A tryptophan on a beta strand, with helices on either side, marks this site on a nucleotidyltransferase domain-containing protein from Chloroflexota. The binder is a 126-residue nanobody, numbered sequentially rather than by an antibody scheme. All structures and binding effects here come from computation, not measurement.

Target sequence: MSVRIWKADRQRIQSGLARWLKEIIEPAREVREVWLFGSYARGEEWPGSDVDLLLIVREAEGRFEDRALRYIPLRSDLPLEIFVYTEEEARALSGQPGSLVWIAFREGQCLWRREEDPGSGE

Starting nanobody, the first incumbent: QVQLVESGGGLVQAGGSLRLSCAASGRTSNIYRMGWYRQAPGKQRELVAAILYNGYTDYGDFVKGRFTISRGNAKNTVYLQMNSLSVEDTAVYYCAANALVDLSGAVGGFDNETYWGQGTQVTVSS

Modelled complex:
């Protein structure tokens, strides 16, 4: 793959993520944070690599493996791999080397964080 | 547009302690991680310690409990308490900060929001 094709694909992924954040994540009030991790966060992606995303939510229902379905865009060809943890789960896992949360916090990039309401203070 | 200013480096005897400080200024509201890296001559830069906006901390394996990162009351300043120093800790120590990425239209947006200080020398004498 040429450098020009790879750069164009990266720009497409960036634009798609920006749209996804605005259209899917921002309206989903339970979502607190979005982290990019894996190969894209390390700059090691290959053409066709999945975009690994960690969502930290206030609360989640159902089985862990089904949580991501709410956040998958219906009309996008973005190669998203979405993992959803609650704030409580993320707090526990952040101290466990090798967990997805530990990896994301150590090596990942925070793409989006919900602003706190005025007056929360803490 | 974040500026990082380190202080507290210097010469110390082996077994001694130092406290490094890093103050961030500018557009600091988007910073989600601050920390310290070090680089000795002929070696690659390596993570010493990092602290996230939510309080999570991480340390390089070589730290082995000797160093502690903490945040000041203003949240824009981080400290590195370095105890039980040895000659192997001699290096330039750099403050670093990561800020939220603006994905709209930015070229290379996945990896462009890391800011570095100019570094402060720590020298440990035997």
């Amino acid at each position: 793959m040429s450098v020009r094709i790879w750069k164009a694909d990266r720009q497409r992924i960036q634009s798609g993520l920006a749209r996804w954040l605005k259209e899917i994540i921002e309206p989903a009030r339970e979502v607190r944070e979005v982290w990019l991790f894996g190969s894209y966060a390390r700059g090691e992606e290959w053409p066709g690599s999945d975009v690994d995303l960690l969502l930290i939510v206030r609360e989640a229902e159902g089985r862990f493996e089904d949580r991501a379905l709410r956040y998958i865009p219906l009309r996008s060809d973005l190669p998203l791999e979405i993992f959803v943890y609650t704030e409580e789960e993320a707090r526990a896992l952040s101290g466990q080397p090798g967990s997805l949360v530990w990896i994301a916090f150590r090596e990942g990039q925070c793409l989006w964080r919900r602003e706190e309401d005025p007056g929360s203070g803490e | 547009q974040v500026q990082l200013v380190e202080s507290g480096g210097g010469l110390v005897q082996a077994g001694g302690s130092l406290r490094l400080s890093c103050a961030a200024s500018g557009r600091t509201s988007n910073i989600y991680r601050m920390g310290w890296y070090r680089q000795a001559p002929g070696k690659q830069r390596e993570l010493v310690a990092a602290i996230l906006y939510n309080g999570y901390t991480d340390y390089g394996d070589f730290v082995k409990g000797r160093f502690t990162i903490s945040r000041g009351n203003a949240k824009n300043t981080v400290y590195l308490q370095m105890n039980s120093l040895s000659v192997e800790d001699t290096a330039v120590y750099y403050c670093a900060a990561n800020a939220l990425v603006d994905l709209s239209g930015a070229v290379g947006g996945f990896d462009n929001e890391t800011y570095w200080g100019q570094g402060t020398q720590v020298t440990v004498s035997s």

## Y32L and D111E

The binder's Tyr32, in CDR1, rests against target Trp35, Gln109 and Cys110, while its Asp111, in CDR3, grazes target Arg10 and Gln109. Under Y32L and D111E, predicted binding is far worse. No reliable pose emerges. Lost aromatic packing is a plausible cause, but the substitutions cannot be separated.

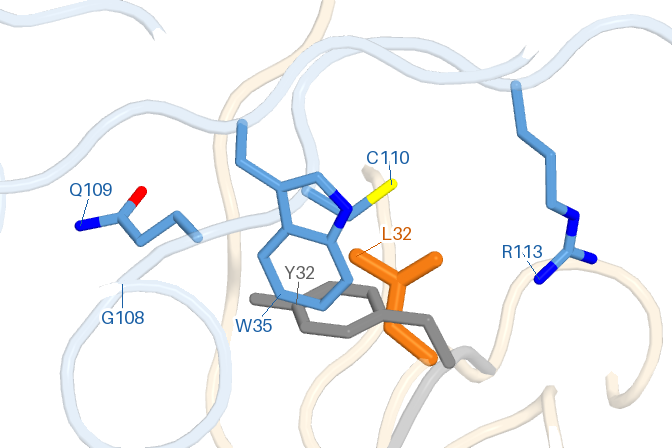
Y32L is laid onto the earlier pose, old side chain gray and new orange, with target Trp35, Gln109 and Cys110 in blue. Here and below, any dashes link polar atoms that lie close in one sampled model; the text counts only contacts that most of the models share.

## R33L and A106R

In CDR1, Arg33 hydrogen-bonds to the target backbone at Phe105 and Gly108; Ala106 in CDR3 only brushes target Gln14. With R33L and A106R, the complex is expected to form far less readily. The variant has no dependable placement, possibly because leucine cannot supply arginine's hydrogen bonds, though A106R may contribute.

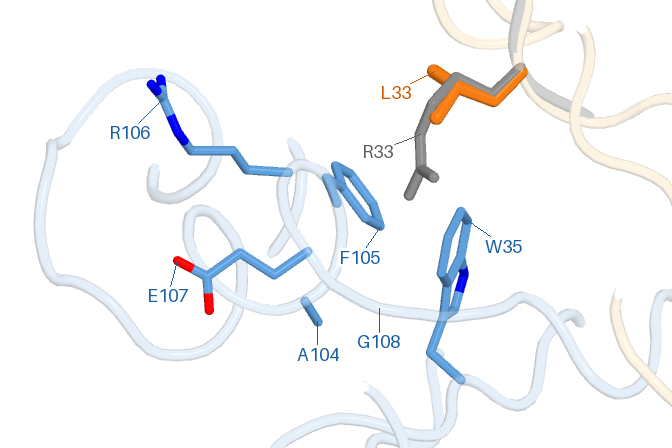
R33L is laid onto the earlier pose near target Phe105 and Gly108.

## Y53F

Y53F removes the hydroxyl from CDR2's Tyr53, which lies against target Glu33 and Arg113 and hydrogen-bonds to the glutamate. If tested, it should come out ahead of the incumbent, and it is carried forward.

The ring keeps its packing. Binder Asn54 now bonds to target Glu33, and the backbones of binder Ser29 and Ile31 bond to target Arg113, although binder Tyr56 loses its bond to target Ser94. Removing the hydroxyl probably lets the neighboring residues settle into better polar contacts.

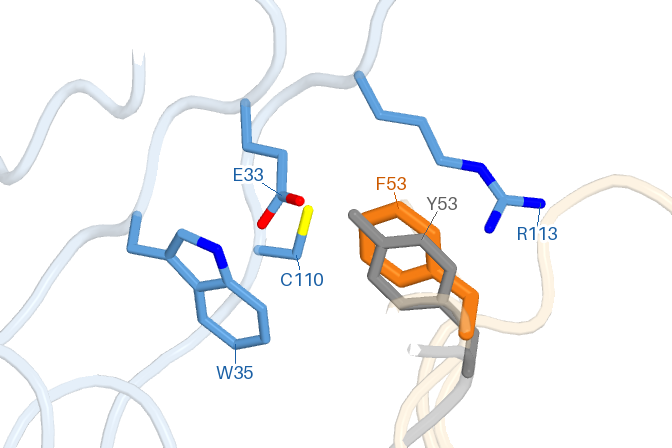
Y53F is shown with target Glu33 and Arg113.

## Y32L and F110Q

Y32L returns alongside F110Q. Binder Tyr32 covers the patch around target Trp35, while CDR3's Phe110 nestles among target Arg10, Ile13, Gln14, Leu17, Leu36 and Tyr40. Under this pair, modelled binding is far worse, and no trustworthy pose results. Glutamine seems ill suited to that largely hydrophobic pocket, but Y32L could also account for the loss.

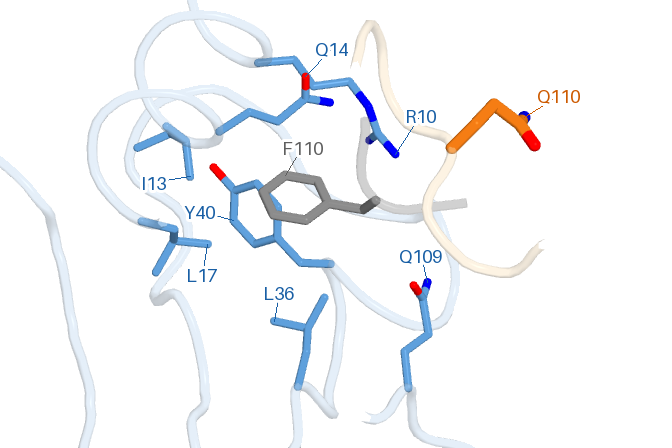
F110Q is laid onto the earlier pose among target Ile13, Leu17, Leu36 and Tyr40.

## G109S

Gly109 in CDR3 makes only glancing contact with target Gln14. If the binder undergoes G109S, the complex should form about as readily. Serine packs against that glutamine and adds a backbone hydrogen bond to it, while binder Ile31 loses its bond to target Arg113. Gains and losses may cancel, and glycine stays.

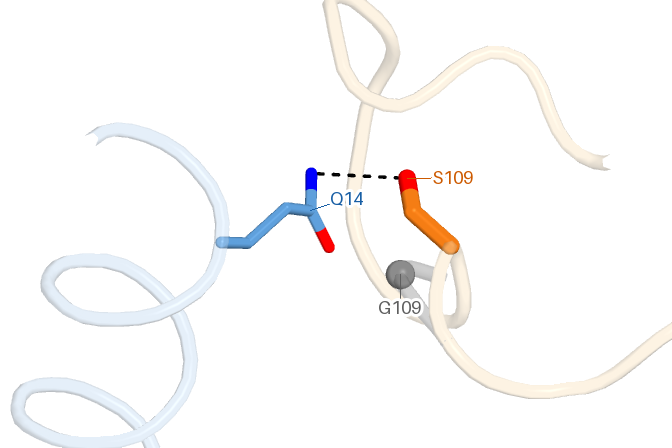
G109S is shown beside target Gln14.

## D111N

D111N neutralizes binder Asp111, which in the incumbent forms a salt bridge with target Arg10. The variant is predicted to finish about level and is not kept. Asparagine gives up the bridge and merely skims target Gln109, suggesting that this charge pair adds little.

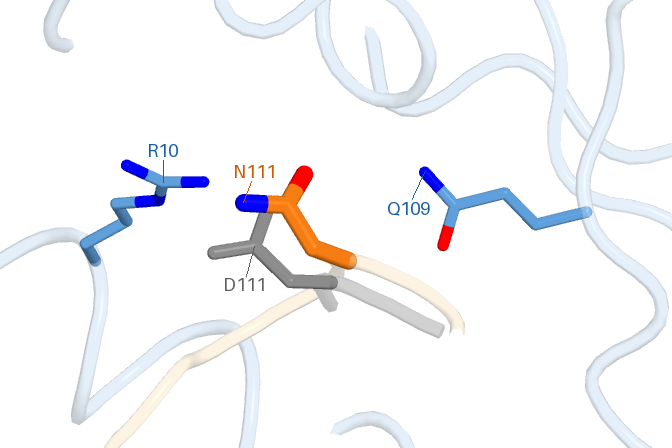
D111N is shown with target Arg10 and Gln109.

## L100Q

Leu100 in CDR3 lies along the target strand at Cys110, Leu111 and Trp112. Under L100Q, computed binding is better, and the variant becomes the incumbent. Glutamine still touches target Cys110 and now hydrogen-bonds to target Arg113. A polar tip that reaches this arginine appears to be worth more than leucine's broader packing.

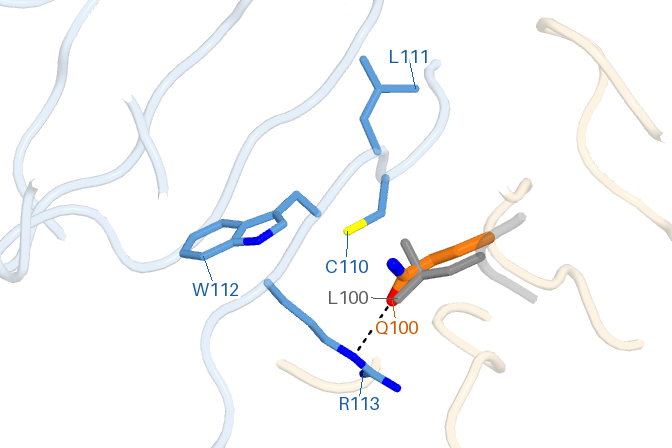
L100Q is shown along target Cys110 to Arg113.

## I31L and F53R

The backbone of binder Ile31 bonds to target Arg113, and binder Phe53 contacts target Glu33, Trp35, Cys110 and Arg113. With I31L and F53R, the complex should form less readily. The leucine makes no lasting contact, and the new arginine sits against target Arg113. Repulsion between like charges and lost ring packing are likely causes, though I31L may share the blame.

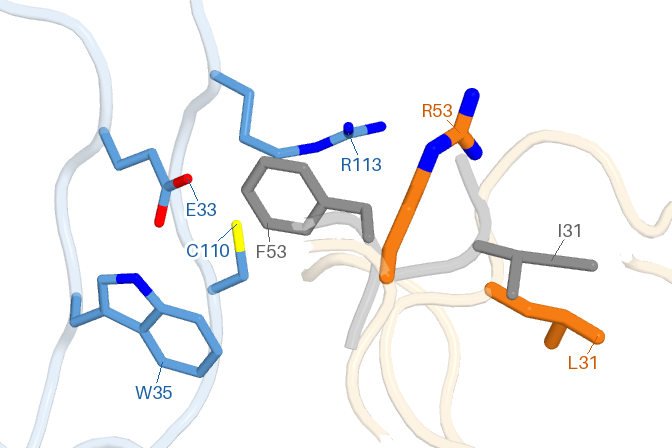
F53R and I31L are shown with target Glu33, Trp35 and Arg113.

## F53H

F53H puts a smaller, polar ring where binder Phe53 meets target Glu33, Trp35, Cys110 and Arg113. It is expected to fall behind the incumbent. Histidine hydrogen-bonds to target Glu33 and stays against Arg113, but leaves Trp35 and Cys110. As with tyrosine, a direct bond to the glutamate seems less useful than the fit of a nonpolar ring.

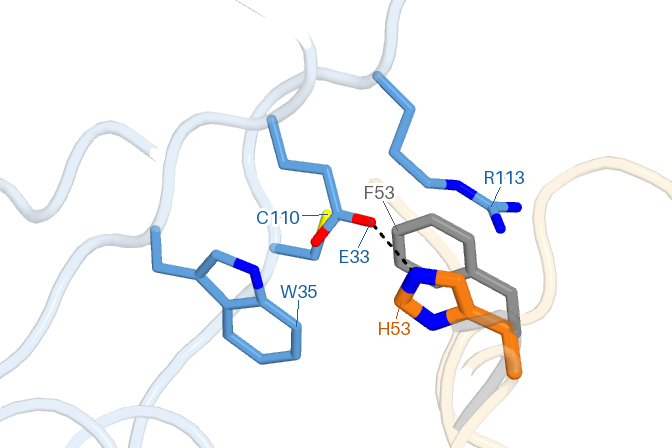
F53H is shown among target Glu33, Trp35, Cys110 and Arg113.

## Q100N and G109Y

Binder Gln100 touches target Cys110 and bonds to Arg113, while binder Gly109 scarcely meets target Gln14. Under Q100N and G109Y, predicted binding is worse. The shorter amide bonds to the target's Cys110 backbone instead. The tyrosine leans on target Gln14 and makes a backbone bond to target Gln109, which binder Phe110 no longer does. Either reduced reach or a shifted CDR3 could be responsible.

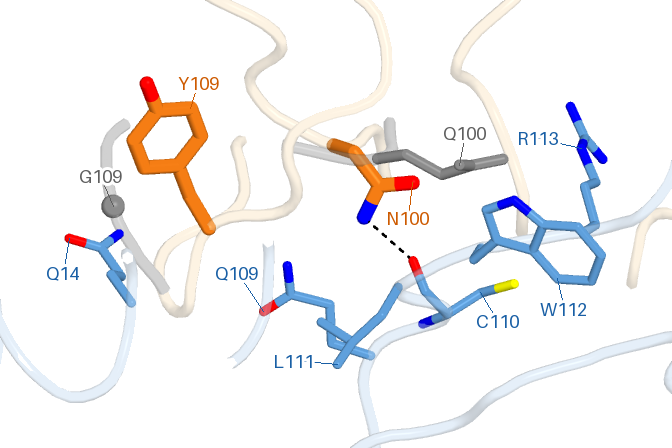
G109Y and Q100N are shown with target Gln14, Gln109, Cys110 and Arg113.

## R33H

R33H alone replaces the binder arginine that bonds to the target backbone at Phe105 and Gly108. The complex is predicted to form far less readily. Histidine finds no stable contact. Arginine's length and positive charge probably suit the backbone carbonyls exposed where this target helix ends.

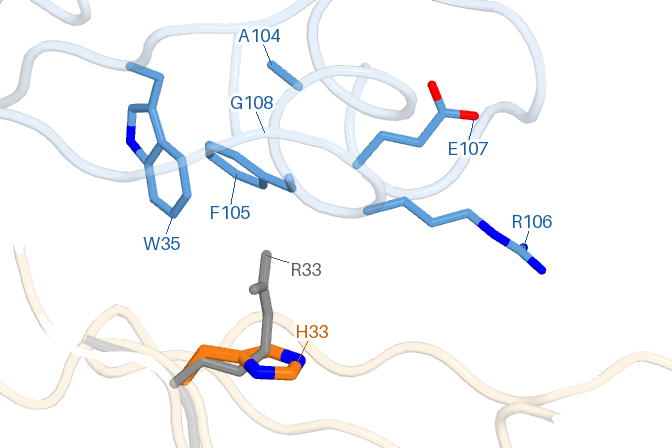
R33H is shown near target Phe105 and Gly108.

## Y56W and L103Y

Tyr56 in CDR2 rests on target Ser94 and Phe105, and Leu103 in CDR3 on target Leu17, Ala18 and Leu111. Tested together, Y56W and L103Y should come out ahead of the incumbent, and both are carried forward.

The tryptophan extends its packing to target Arg106 and bonds to the Ser94 backbone, while the tyrosine lies on target Ala18 and Leu21. Binder Asp58 also gains a hydrogen bond to target Trp102. Larger aromatics may cover these helical surfaces better, but neither substitution can be credited alone.

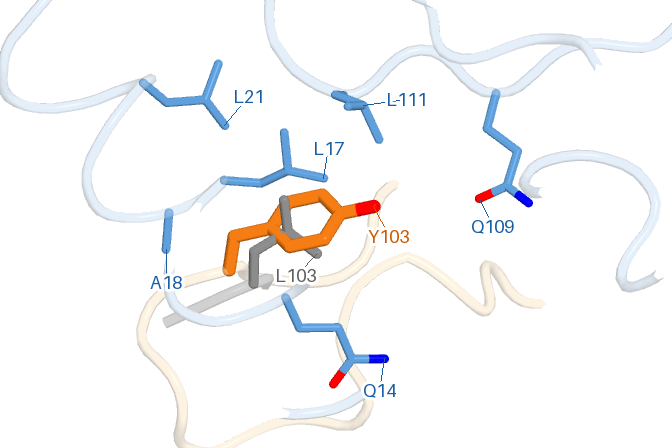
L103Y is shown with target Leu17, Ala18 and Leu21.

## Y32P and R33K

Binder Tyr32 sits on target Trp35, Gln109 and Cys110, and binder Arg33 holds the target backbone at Phe105 and Gly108. Under Y32P and R33K, modelled binding is far worse. Proline retains only target Cys110, lysine bonds to the backbone of target Phe105 and Arg106, and binder Ile31 and Gln100 lose their bonds to target Arg113. Proline may distort CDR1, and lysine may not reproduce arginine's geometry.

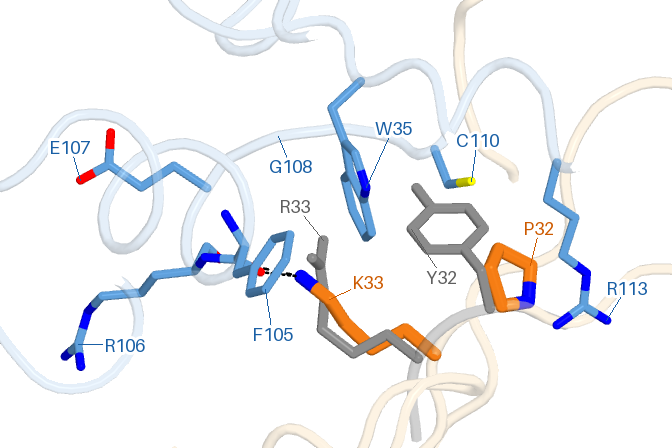
R33K and Y32P are shown with target Trp35, Phe105, Arg106 and Cys110.

## Q100W and D111N

Binder Gln100 bonds to target Arg113, and binder Asp111 pairs with target Arg10. After Q100W and D111N, the complex should form less readily. Both links vanish, the tryptophan settles on target Cys110, and binder Ile31 and Phe110 lose backbone bonds. Since D111N alone is about neutral in an earlier background, the bulky tryptophan is the likelier cause.

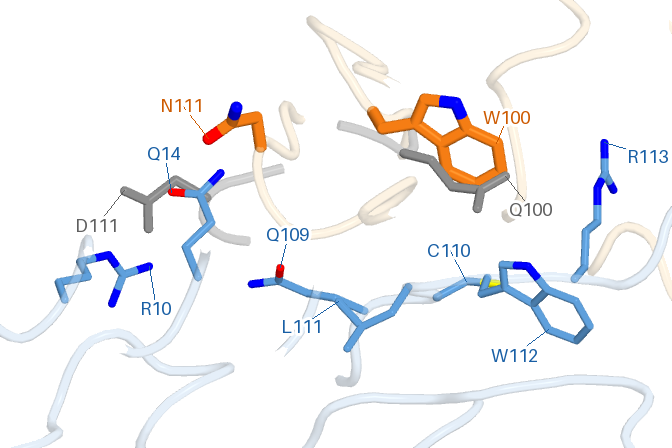
Q100W and D111N are shown with target Arg10, Cys110 and Arg113.

## N30Q and D58W

Asn30 in CDR1 just reaches target Arg113, while Asp58 in CDR2 bonds to target Trp102 and forms a salt bridge with Arg106. The variant with N30Q and D58W is expected to trail the incumbent by a wide margin. The glutamine remains peripheral. The tryptophan lies on target Arg106, which binder Trp56 no longer touches. Losing the aspartate's polar contacts probably matters most, although it is not tested separately.

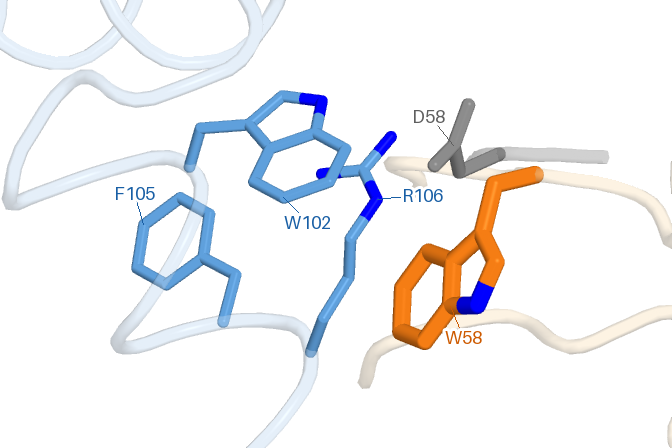
D58W is shown with target Trp102, Phe105 and Arg106.

## N54I and G108A

Asn54 in CDR2 bonds to target Glu33, and the backbone of CDR3's Gly108 to target Gln14. Under N54I and G108A, computed binding is far worse. Isoleucine contacts target Phe105 instead, alanine has no steady partner, and binder Trp56, Asp58 and Gln100 lose hydrogen bonds. Such widespread losses suggest a shifted pose, which either substitution could cause.

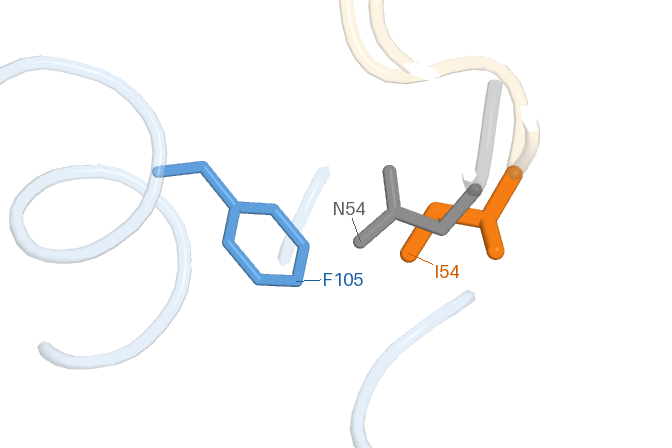
N54I is shown beside target Phe105, with the old binder laid onto the new pose.

## Q100E

Q100E places a negative charge where binder Gln100 hydrogen-bonds to target Arg113. The complex is predicted to form about as readily, so glutamine stays. Glutamate makes a salt bridge with the arginine, while binder Asn112 loses hold of target Gln109. That loss, or the cost of stripping water from a charge, may offset the bridge.

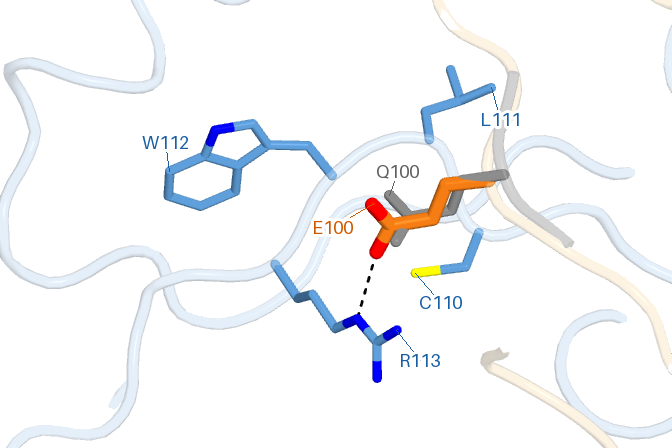
Q100E is shown along target Cys110 to Arg113.

## L52K

L52K replaces CDR2's Leu52, which sits against target Trp35 and Phe105. If tested, it should land far behind the incumbent. Lysine touches the same rings, but binder Asp58 loses its bond to target Trp102, and binder Tyr103 leaves target Ala18 and Leu21. Burying a charge in this hydrophobic patch is the likely penalty.

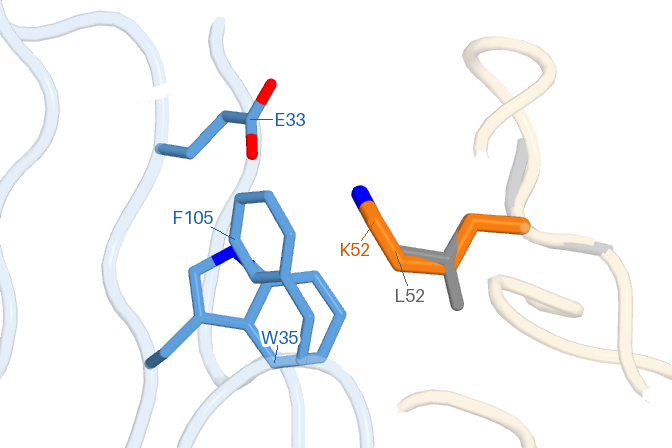
L52K is shown with target Trp35 and Phe105.

## What the target asks of a binder

The best design carries Y53F, Y56W, L100Q and L103Y. Its interface is modelled with confidence, and its predicted binding is far better than that of the starting nanobody.

Final sequence: QVQLVESGGGLVQAGGSLRLSCAASGRTSNIYRMGWYRQAPGKQRELVAAILFNGWTDYGDFVKGRFTISRGNAKNTVYLQMNSLSVEDTAVYYCAANAQVDYSGAVGGFDNETYWGQGTQVTVSS

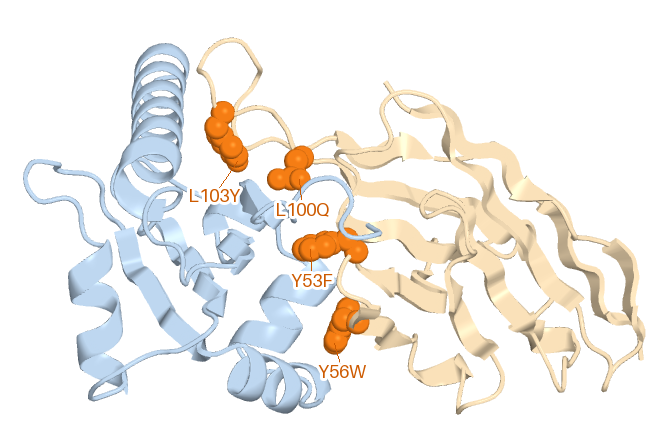
The final complex shows the target in pale blue and the binder in pale orange, with side chains changed from the start as orange spheres.

The predictions favor nonpolar packing around target Trp35, Phe105 and Cys110, supplied by binder Leu52 and Phe53, with binder Arg33 reaching the backbone at the nearby helix end. At binder position 100 they prefer glutamine or glutamate, both polar and long enough to engage target Arg113. They also favor binder Trp56 and Tyr103 as a pair on the flanking helices.

The binder's aromatic Tyr32 and Phe110 and polar Asn54 and Asp58 look worth keeping, though the evidence comes only from paired substitutions. Binder position 109 tolerates serine, and 111 tolerates asparagine. The predictions argue against lysine at binder position 52, polar or positive side chains at 53, and shorter replacements for arginine at 33. They do not reliably reward a new hydrogen bond or salt bridge when it comes at the expense of other contacts.